Reading an antibody interface through its mutations

The target is small ribosomal subunit protein eS6 from Salarchaeum.

Target sequence: MATFDVVVADPEAGESHQFEVDGQDANRFLGRELGDEVDGDAVGLTGYTVELTGGSDAAGRPMRSDVRGSGLADLLLEGGPGFNPSRDGERKRVSVRGREVSEDTAQLNVKITEYGEDSVDALLGEDEESE

Starting antibody Fv, numbered sequentially along each chain: VH: QVQLVQSGAEVKKPGASVKVSCKASGYTFTRSKVSWVRQAPGQGIEWMGWIDVLSGITNYAQKVQGRVTMTTDRSTSTAYMDLRSLRSDDTAVYYCARQRKFFLKEPGGSSGLDVWGQGTTVTVSS VL: DVVMTQSPLSLPVTLGQPASISCRSSQSLLANNGSIKLNWFQQRPGQSPRRLIYKASNRSSGVPDRFSGSGSGTDFTLKISRVEAEDVGFYYCMQDFQEPYTFGGGTKVEIK

A model of the two together, with the target as the first chain:
């Protein structure tokens, strides 16, 4: 059974929110690729649309859109996910994940691309803990 | 406050049906599943299934599959469990319990059956 | 199905002393994001169950810190550091890693 941490960026509010998603809602992400849009129901944002922007596996290896599939690849990177160069022209060999979400994925990053009728605060605020 | 309030006790004859209600308040009903469990007198707890409130998708335990129907009414925030063809070994206390679908990682994040109803005693006797 | 085995079945304890309840699963409860799908419940006499611990070690809101959970893989423990009279009742572990969700057989805690 897939279980992901999902970080939802809200560009209009300048905020982000982190959820744990499992079961059939997590299955909506399996097989999707970076850049794909997913129905916001998968993260409790009914009427919204979100876009996959990144992710990582349990070991922290980042997903890259320029790598096909869901497997590991060793790349010589000049920058982007997995390597921040300290000077121009610096390169490093790094293990990365492909762009496809799989059961090896541990965290997904998404951003809101289409807003629904209810506000984000209203939808998230109703998720209070019981007492 | 989050609360699940169930319908009252029922006495039924073998072969009858029972429908137990579970009224939710204090949270967004559609962001959850409702699980149903039962506990026979002096025995442990048995999971019967869940219903996803938003999608209406159900998952039933094999032991009760074919005899149970779980439904919701979003306008009243109420879940229902209908158990048919009752037998004496269906005598139990029936509980509804909330399953959150989208749990925040920080304080208040949780999974499992975090809020329970008070229980409904169903007695099946001839 | 994931089988949950709980021990002991009965646990008489002296007030103020520690108590420990064991739960074993027939398979790992570790999800790919690192969450352990193991929960502990308390059922006081005449009451509905109440969740004490989720994700193996996290206390639910309002649960006293004398309750702690631990374990990984397939072996889990609920500890009460100093038993109080209000702790009498049944304790159950439950896995929500996969359907059907399954409970341990329960442990009766009572004051001797």
């Amino acid at each position: 059974m897939a279980t992901f941490d999902v970080v939802v960026a809200d560009p209009e509010a300048g905020e982000s929110h982190q959820f744990e998603v499992d079961g059939q809602d997590a299955n909506r992400f399996l097989g999707r690729e970076l850049g794909d849009e997913v129905d916001g129901d998968a993260v409790g944002l009914t009427g919204y649309t979100v876009e996959l922007t990144g992710g990582s596996d349990a070991a922290g290896r980042p997903m890259r859109s320029d790598v096909r599939g869901s497997g590991l690849a060793d790349l010589l990177l000049e920058g982007g996910p997995g390597f921040n160069p300290s000077r121009d022209g610096e390169r490093k060999r790094v293990s990365v994940r492909g762009r496809e979400v799989s059961e090896d994925t541990a965290q997904l990053n998404v951003k809101i691309t289409e807003y629904g009728e209810d506000s984000v605060d209203a939808l998230l605020g109703e998720d209070e803990e019981s007492e | 406050q989050v609360q699940l309030v169930q319908s009252g006790a029922e006495v039924k004859k073998p072969g009858a049906s029972v429908k137990v209600s579970c009224k939710a308040s204090g949270y967004t009903f559609t962001r959850s599943k409702v699980s149903w469990v039962r506990q026979a007198p002096g025995q442990g707890i048995e999971w019967m299934g869940w219903i996803d409130v938003l999608s209406g998708i159900t998952n039933y335990a094999q032991k009760v599959q074919g005899r149970v129907t779980m439904t919701t009414d979003r306008s009243t925030s109420t879940a229902y469990m209908d158990l048919r063809s009752l037998r004496s070994d269906d005598t139990a206390v029936y509980y509804c319990a909330r399953q959150r679908k989208f749990f925040l990682k920080e304080p208040g994040g949780s999974s499992g059956l975090d809020v329970w109803g008070q229980g409904t005693t169903v007695t099946v006797s001839s | 199905d994931v089988v949950m085995t709980q021990s002991p079945l009965s646990l008489p304890v002296t007030l103020g002393q520690p108590a420990s309840i064991s739960c074993r699963s027939s398979q790992s409860l570790l999800a790919n994001n690192g969450s352990i799908k193991l929960n502990w419940f308390q059922q006081r006499p005449g009451q509905s169950p109440r969740r004490l611990i989720y994700k193996a070690s996290n206390r639910s809101s309002g649960v006293p810190d004398r309750f702690s959970g631990s374990g990984s893989g397939t072996d889990f423990t609920l500890k009460i550091s100093r038993v109080e009279a209000e702790d009498v009742g049944f304790y159950y572990c439950m896995q929500d890693f996969q359907e059907p969700y399954t409970f341990g057989g329960g442990t009766k805690v009572e004051i001797k």

All structures and binding outcomes here are predictions from modeled interfaces, not measurements.

Introducing heavy L54I and light E99D is predicted to raise binding to the target. Heavy Leu54, in CDR-H2, only grazes target Thr46, and isoleucine keeps no steady contact. Light position 99, in CDR-L3, brushes target Met1 with either acid. These contacts do not explain the gain, but the candidate becomes the parent.

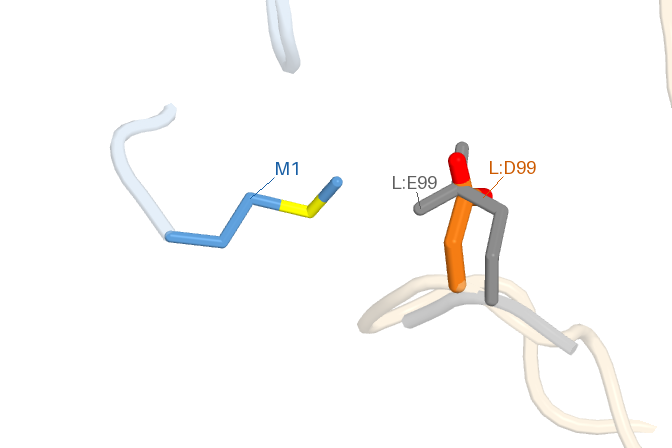
Light E99D near target Met1, with the old side chain gray, the new one orange and target residues blue. Each close-up shows one of several predicted models, with close polar atoms joined by dashes; a bond that most other predictions lack is treated as absent in the text.

The heavy F102N, light N33T variant is expected to bind far more weakly than the parent. In the parent, heavy Phe102 of CDR-H3 rests against target Val21, Asp25, Ala42, Val43 and Gly44, while light Asn33 of CDR-L1 hydrogen-bonds to target Asp5 and Glu20. The candidate cannot be placed reliably, so its contacts are unknown. A small polar residue probably suits that largely nonpolar patch poorly, and threonine may not reach both acids.

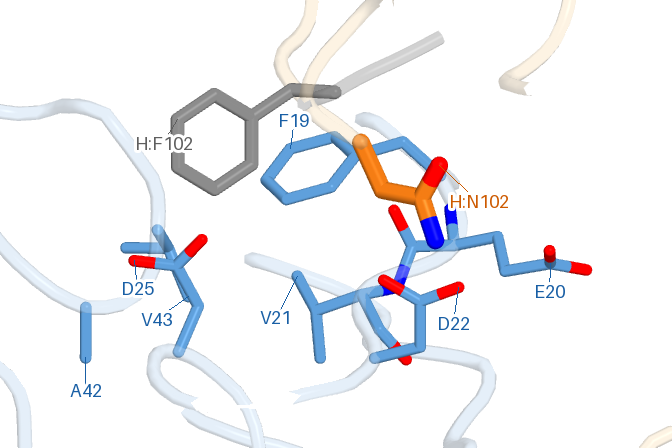
Heavy F102N laid onto the parent's pose, among target residues including Phe19, Val21 and Val43.

For heavy Y27K with heavy D52Q, the computed call is strongly unfavorable. Heavy Tyr27 of CDR-H1 skims target Asp127. Heavy Asp52 of CDR-H2 sits near the like charge of target Asp25 but also hydrogen-bonds to target Gln24. Neither replacement holds a contact, the pose shifts, and heavy Phe102 leaves target Val21 and Asp25. Removing an apparent repulsion need not pay when the same residue supplies a hydrogen bond.

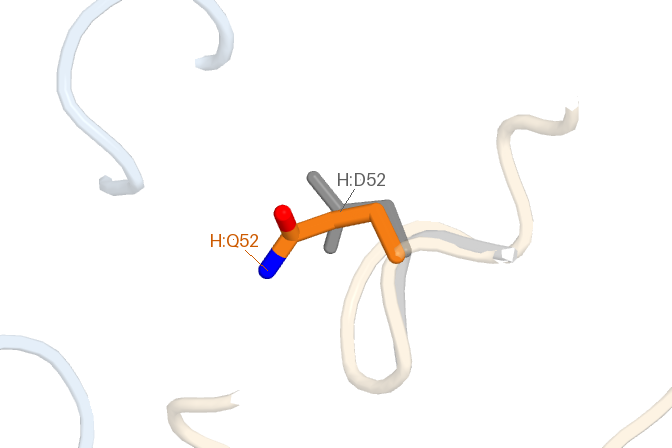
Heavy D52Q, with the old binder laid onto the new pose and no target residue close enough to draw.

Heavy K33Y with light S61K: a worse predicted binder. Heavy Lys33 of CDR-H1 lies loosely beside target Gln24 and Asp25, and tyrosine forms a hydrogen bond to that aspartate. Light position 61, in CDR-L2, loses its faint contact with target Glu131. Perhaps the new bond is worth less than a positive charge beside an acid, though the two mutations are not separated.

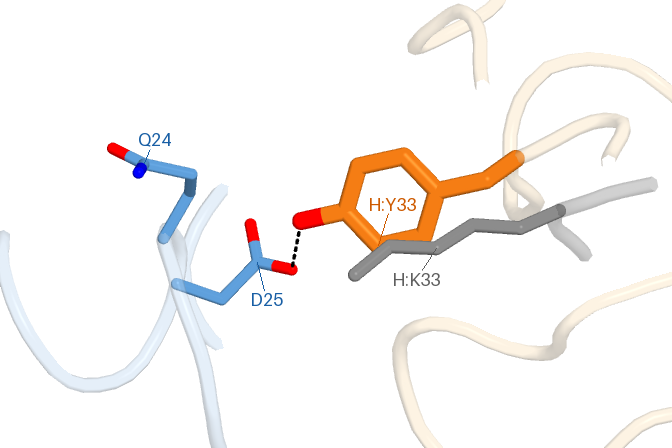
Heavy K33Y beside target Gln24 and Asp25.

Combining heavy F102I, heavy L104I and light K37H weakens predicted affinity. In CDR-H3, Ile102 contacts target Phe19, Val21 and Val43, and position 104 moves from target Glu128 to Phe19 and Glu126. In CDR-L1, Lys37 had salt bridges to target Glu20 and Asp22, whereas histidine offers a hydrogen bond to target Thr3. Histidine is mostly uncharged, so the lost bridges are a plausible cost.

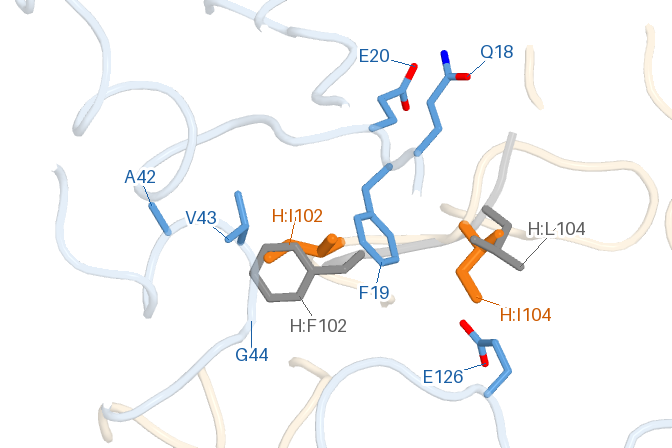
Heavy F102I and L104I near target Phe19, Val43 and Glu126.

Introducing heavy T30I, F102I and E106P is expected to raise binding. The pose shifts, and heavy Ile102 exchanges phenylalanine's patch around target Val21 and Val43 for target Phe19 and Leu124, good partners for a branched hydrocarbon. Heavy Ile30 in CDR-H1 grazes target Leu123, where threonine had no steady contact, and heavy Arg31 gains a hydrogen bond to the backbone of target Asp121. Heavy position 106 makes no lasting contact either way, though proline may stiffen CDR-H3 and removes an acid from a binder facing an acidic target. F102I has now appeared in both a loss and a gain, so its context matters. This candidate becomes the parent.

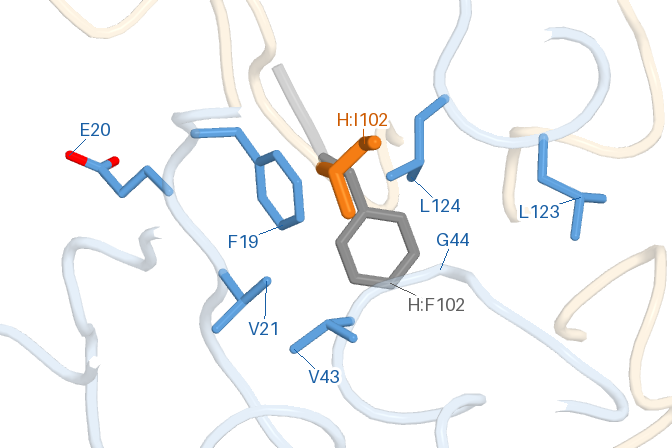
Heavy F102I among target residues including Phe19, Val21 and Leu124.

The heavy R31N, light K37R variant is predicted to show weaker binding than the parent. Heavy Arg31 hydrogen-bonds to the backbone of target Asp121, Ala122 and Gly125 and forms a salt bridge with Asp127. Asparagine, short and neutral, reaches only target Leu123. Light Arg37 preserves lysine's bridge to target Asp22, so the dismantled heavy Arg31 network is the likelier cause.

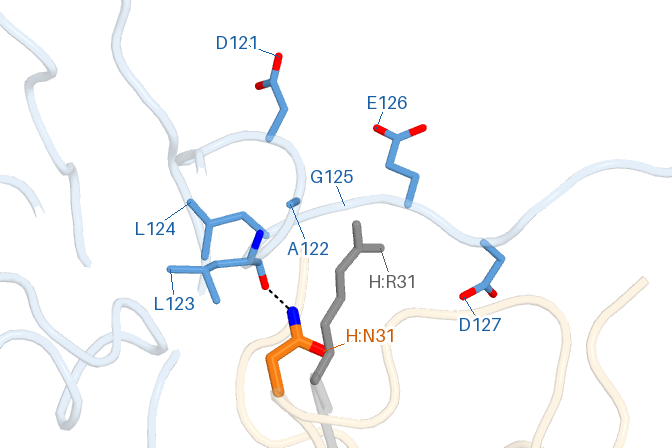
Heavy R31N beside target Asp121 through Asp127.

For heavy I54L, heavy I102F and light D99E, which restore three starting residues, the modeled verdict is strongly unfavorable. Heavy Phe102 returns to its old patch, giving up target Phe19 and Leu124. Heavy position 54 moves from target Thr46 to Asp41, light position 99 loosens against target Met1, and heavy Arg100 loses its bridge to target Glu129. Phenylalanine touches more residues than isoleucine, yet that does not ensure a better design.

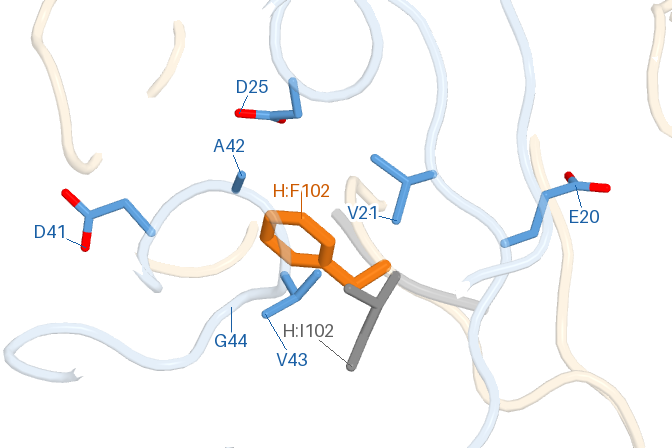
Heavy I102F near target Val21, Asp25, Ala42, Val43 and Gly44.

Heavy G108Y with light N32H: a much worse binder, by prediction. Tyrosine adds contacts with target Gln18 and Phe19 where the CDR-H3 glycine had none. In CDR-L1, histidine trades asparagine's hydrogen bonds to the backbone of target Thr3 and Thr105 for one to the Glu103 backbone. Heavy Lys101 also loses its bridge to target Asp41. Either the loop needs glycine's flexibility or the small amide fits better, or both.

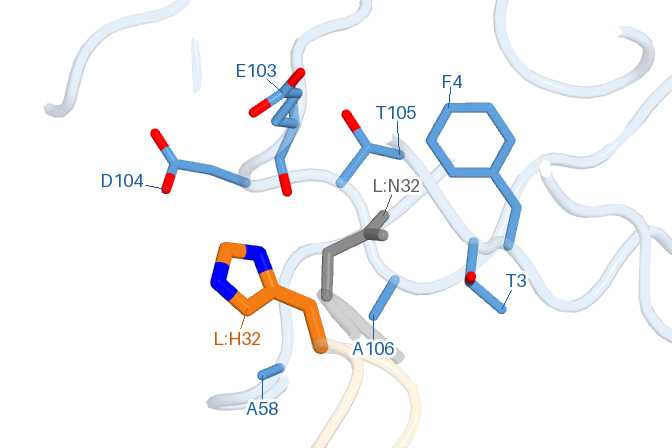
Light N32H near target Thr3, Glu103, Asp104 and Thr105.

Combining heavy R31E, heavy L104I and light N33Y sharply weakens predicted affinity. No trustworthy pose emerges, so we can only reason from the parent. Glutamate would put a negative charge where heavy Arg31 pairs with target Asp127. Tyrosine may crowd the site where light Asn33 bonds to target Asp5 and Glu20. Heavy Leu104 lies against target Glu126, and its replacement is chemically the mildest of the three.

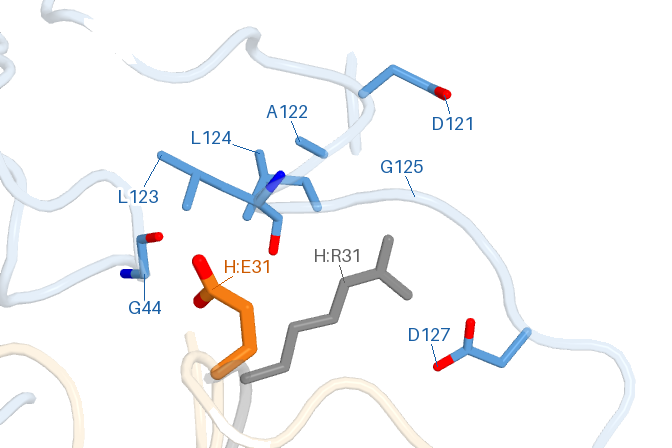
Heavy R31E laid onto the parent's pose, beside target Asp121, Gly125 and Asp127.

Introducing heavy I54L and light K37R should leave modeled binding about the same. Leucine contacts target Thr46 as isoleucine does. Arginine keeps the bridge to target Asp22 and adds a hydrogen bond to target Thr3, while light Ser35 loses its bond to target Glu20. The parent is retained. Both swaps appear tolerated, which suggests that the earlier losses involving them came mainly from their companion mutations.

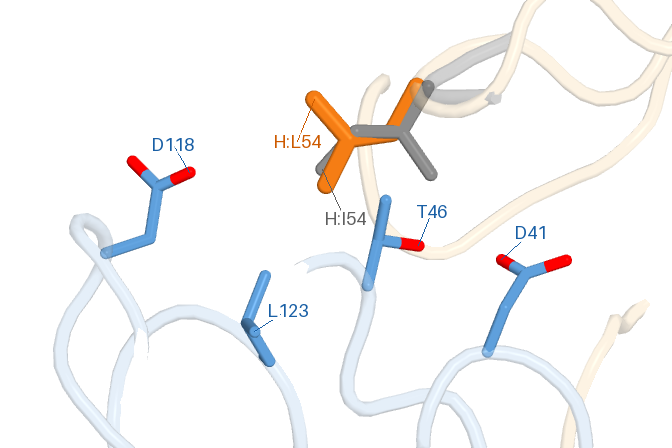
Heavy I54L near target Asp41, Thr46 and Leu123.

The heavy I30V, K101Y variant is expected to bind far more weakly than the parent. Position 30 merely shifts its light touch from target Leu123 to Ala122. Heavy Lys101, in CDR-H3, lies against target Gly44 and forms a salt bridge with Asp41, but tyrosine holds no contact. Heavy Phe103 also loses its backbone hydrogen bond with target Glu20, suggesting that the lysine helps seat the loop.

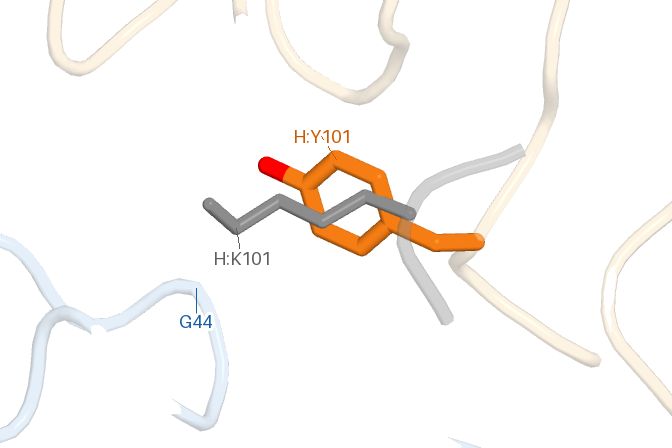
Heavy K101Y near target Gly44, with the old binder laid onto the new pose.

For heavy S55N with heavy L104F, the computed call is favorable. In CDR-H2, serine only brushes target Asp41, whereas the longer asparagine hydrogen-bonds to it. Heavy Phe104 keeps leucine's contact with target Glu126 and adds Phe19, plausibly benefiting from two aromatic rings meeting. Either mutation could account for the gain, and both carry forward in the new parent.

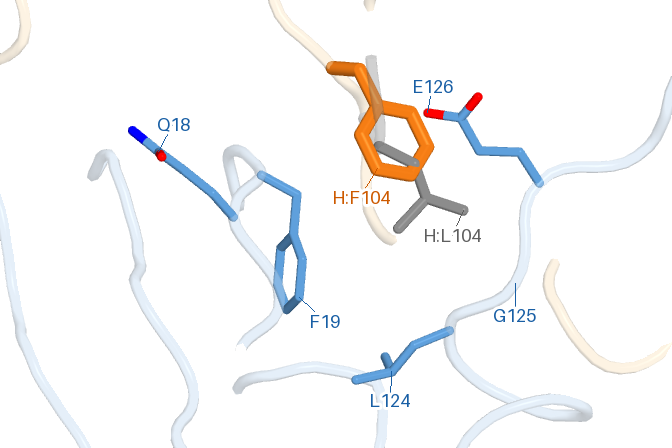
Heavy L104F near target Phe19, Leu124 and Glu126.

Heavy K101Q with heavy F103Y: a much worse predicted binder. Neutral glutamine cannot keep lysine's salt bridge to target Asp41. Heavy Phe103 lies along target Glu20, Val21 and Asp22 and pairs backbones with Glu20, whereas tyrosine only grazes target Phe19. Heavy Asn55 loses its bond to target Asp41 too. Both replacements of heavy Lys101 thus accompany large losses, although neither is tested alone.

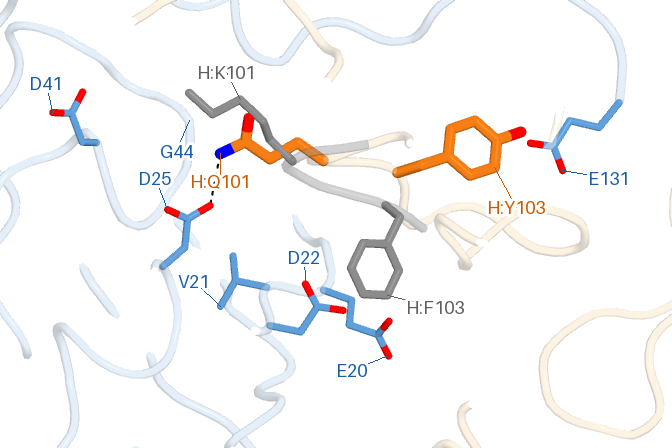
Heavy F103Y and K101Q near target Glu20, Val21, Asp22 and Asp41.

Combining heavy N55Q, light A31S and light N33S greatly weakens predicted affinity. Heavy Gln55 hydrogen-bonds to target Asp25 and Arg28 instead of Asp41, and the bridges from heavy Lys33 to target Asp25 and heavy Lys101 to target Asp41 disappear. Light position 31 stays against target Thr3. Light Ser33 keeps the bond to target Glu20 but loses Asp5 and Ala106. Side-chain length seems to matter even when polarity is conserved.

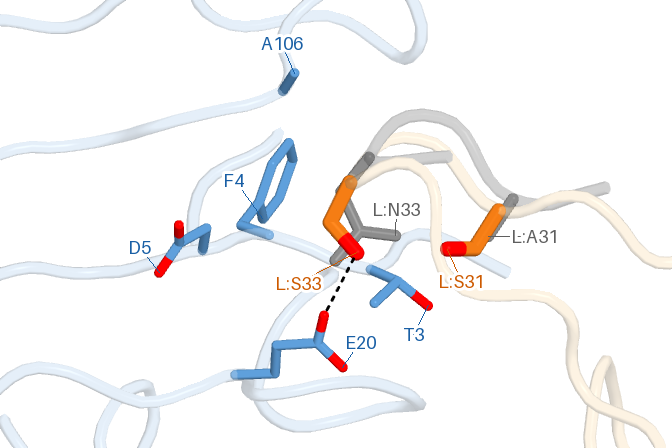
Light N33S and A31S near target Thr3, Phe4, Asp5 and Glu20.

The best design overall is the candidate that introduces heavy S55N and L104F. It also carries heavy T30I, L54I, F102I and E106P and light E99D, and it is predicted to bind far better than the start, with a confidently modeled interface.

Final sequence: VH: QVQLVQSGAEVKKPGASVKVSCKASGYTFIRSKVSWVRQAPGQGIEWMGWIDVINGITNYAQKVQGRVTMTTDRSTSTAYMDLRSLRSDDTAVYYCARQRKIFFKPPGGSSGLDVWGQGTTVTVSS VL: DVVMTQSPLSLPVTLGQPASISCRSSQSLLANNGSIKLNWFQQRPGQSPRRLIYKASNRSSGVPDRFSGSGSGTDFTLKISRVEAEDVGFYYCMQDFQDPYTFGGGTKVEIK

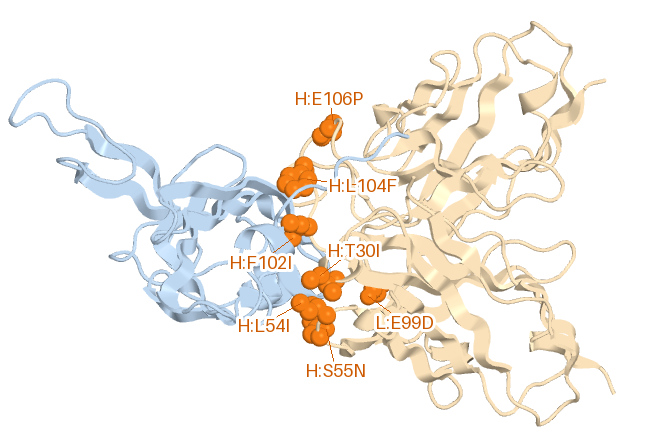
The final complex, target pale blue and binder pale orange, with side chains that differ from the start as orange spheres.

The predictions favor positive charges placed against this target's many acids. Heavy Arg31 engages target Asp127 and the nearby backbone, heavy Lys33 meets Asp25, and heavy Lys101 meets Asp41. Light Lys37 pairs with target Asp22, and arginine appears acceptable there. Heavy Arg98 and Arg100 with target Glu129, heavy Lys105 with target Asp5, and light Lys55 with target Glu20 extend the pattern, though they go untested.

They also favor a hydrophobic stretch in CDR-H3: heavy Ile102 against target Phe19 and Leu124, heavy Phe103 along the target strand from Glu20 to Asp22, and heavy Phe104 against target Phe19. Asparagine is preferred for hydrogen bonding at light 32, light 33 and heavy 55, while heavy 54 appears to accept isoleucine or leucine.

The changes to avoid are neutralizing or reversing the contacting positive charges, making heavy 102 polar, and resizing those asparagines. Removing heavy Asp52 or Gly108 also calls for caution. Because every candidate combines mutations, these preferences remain inferences about individual positions.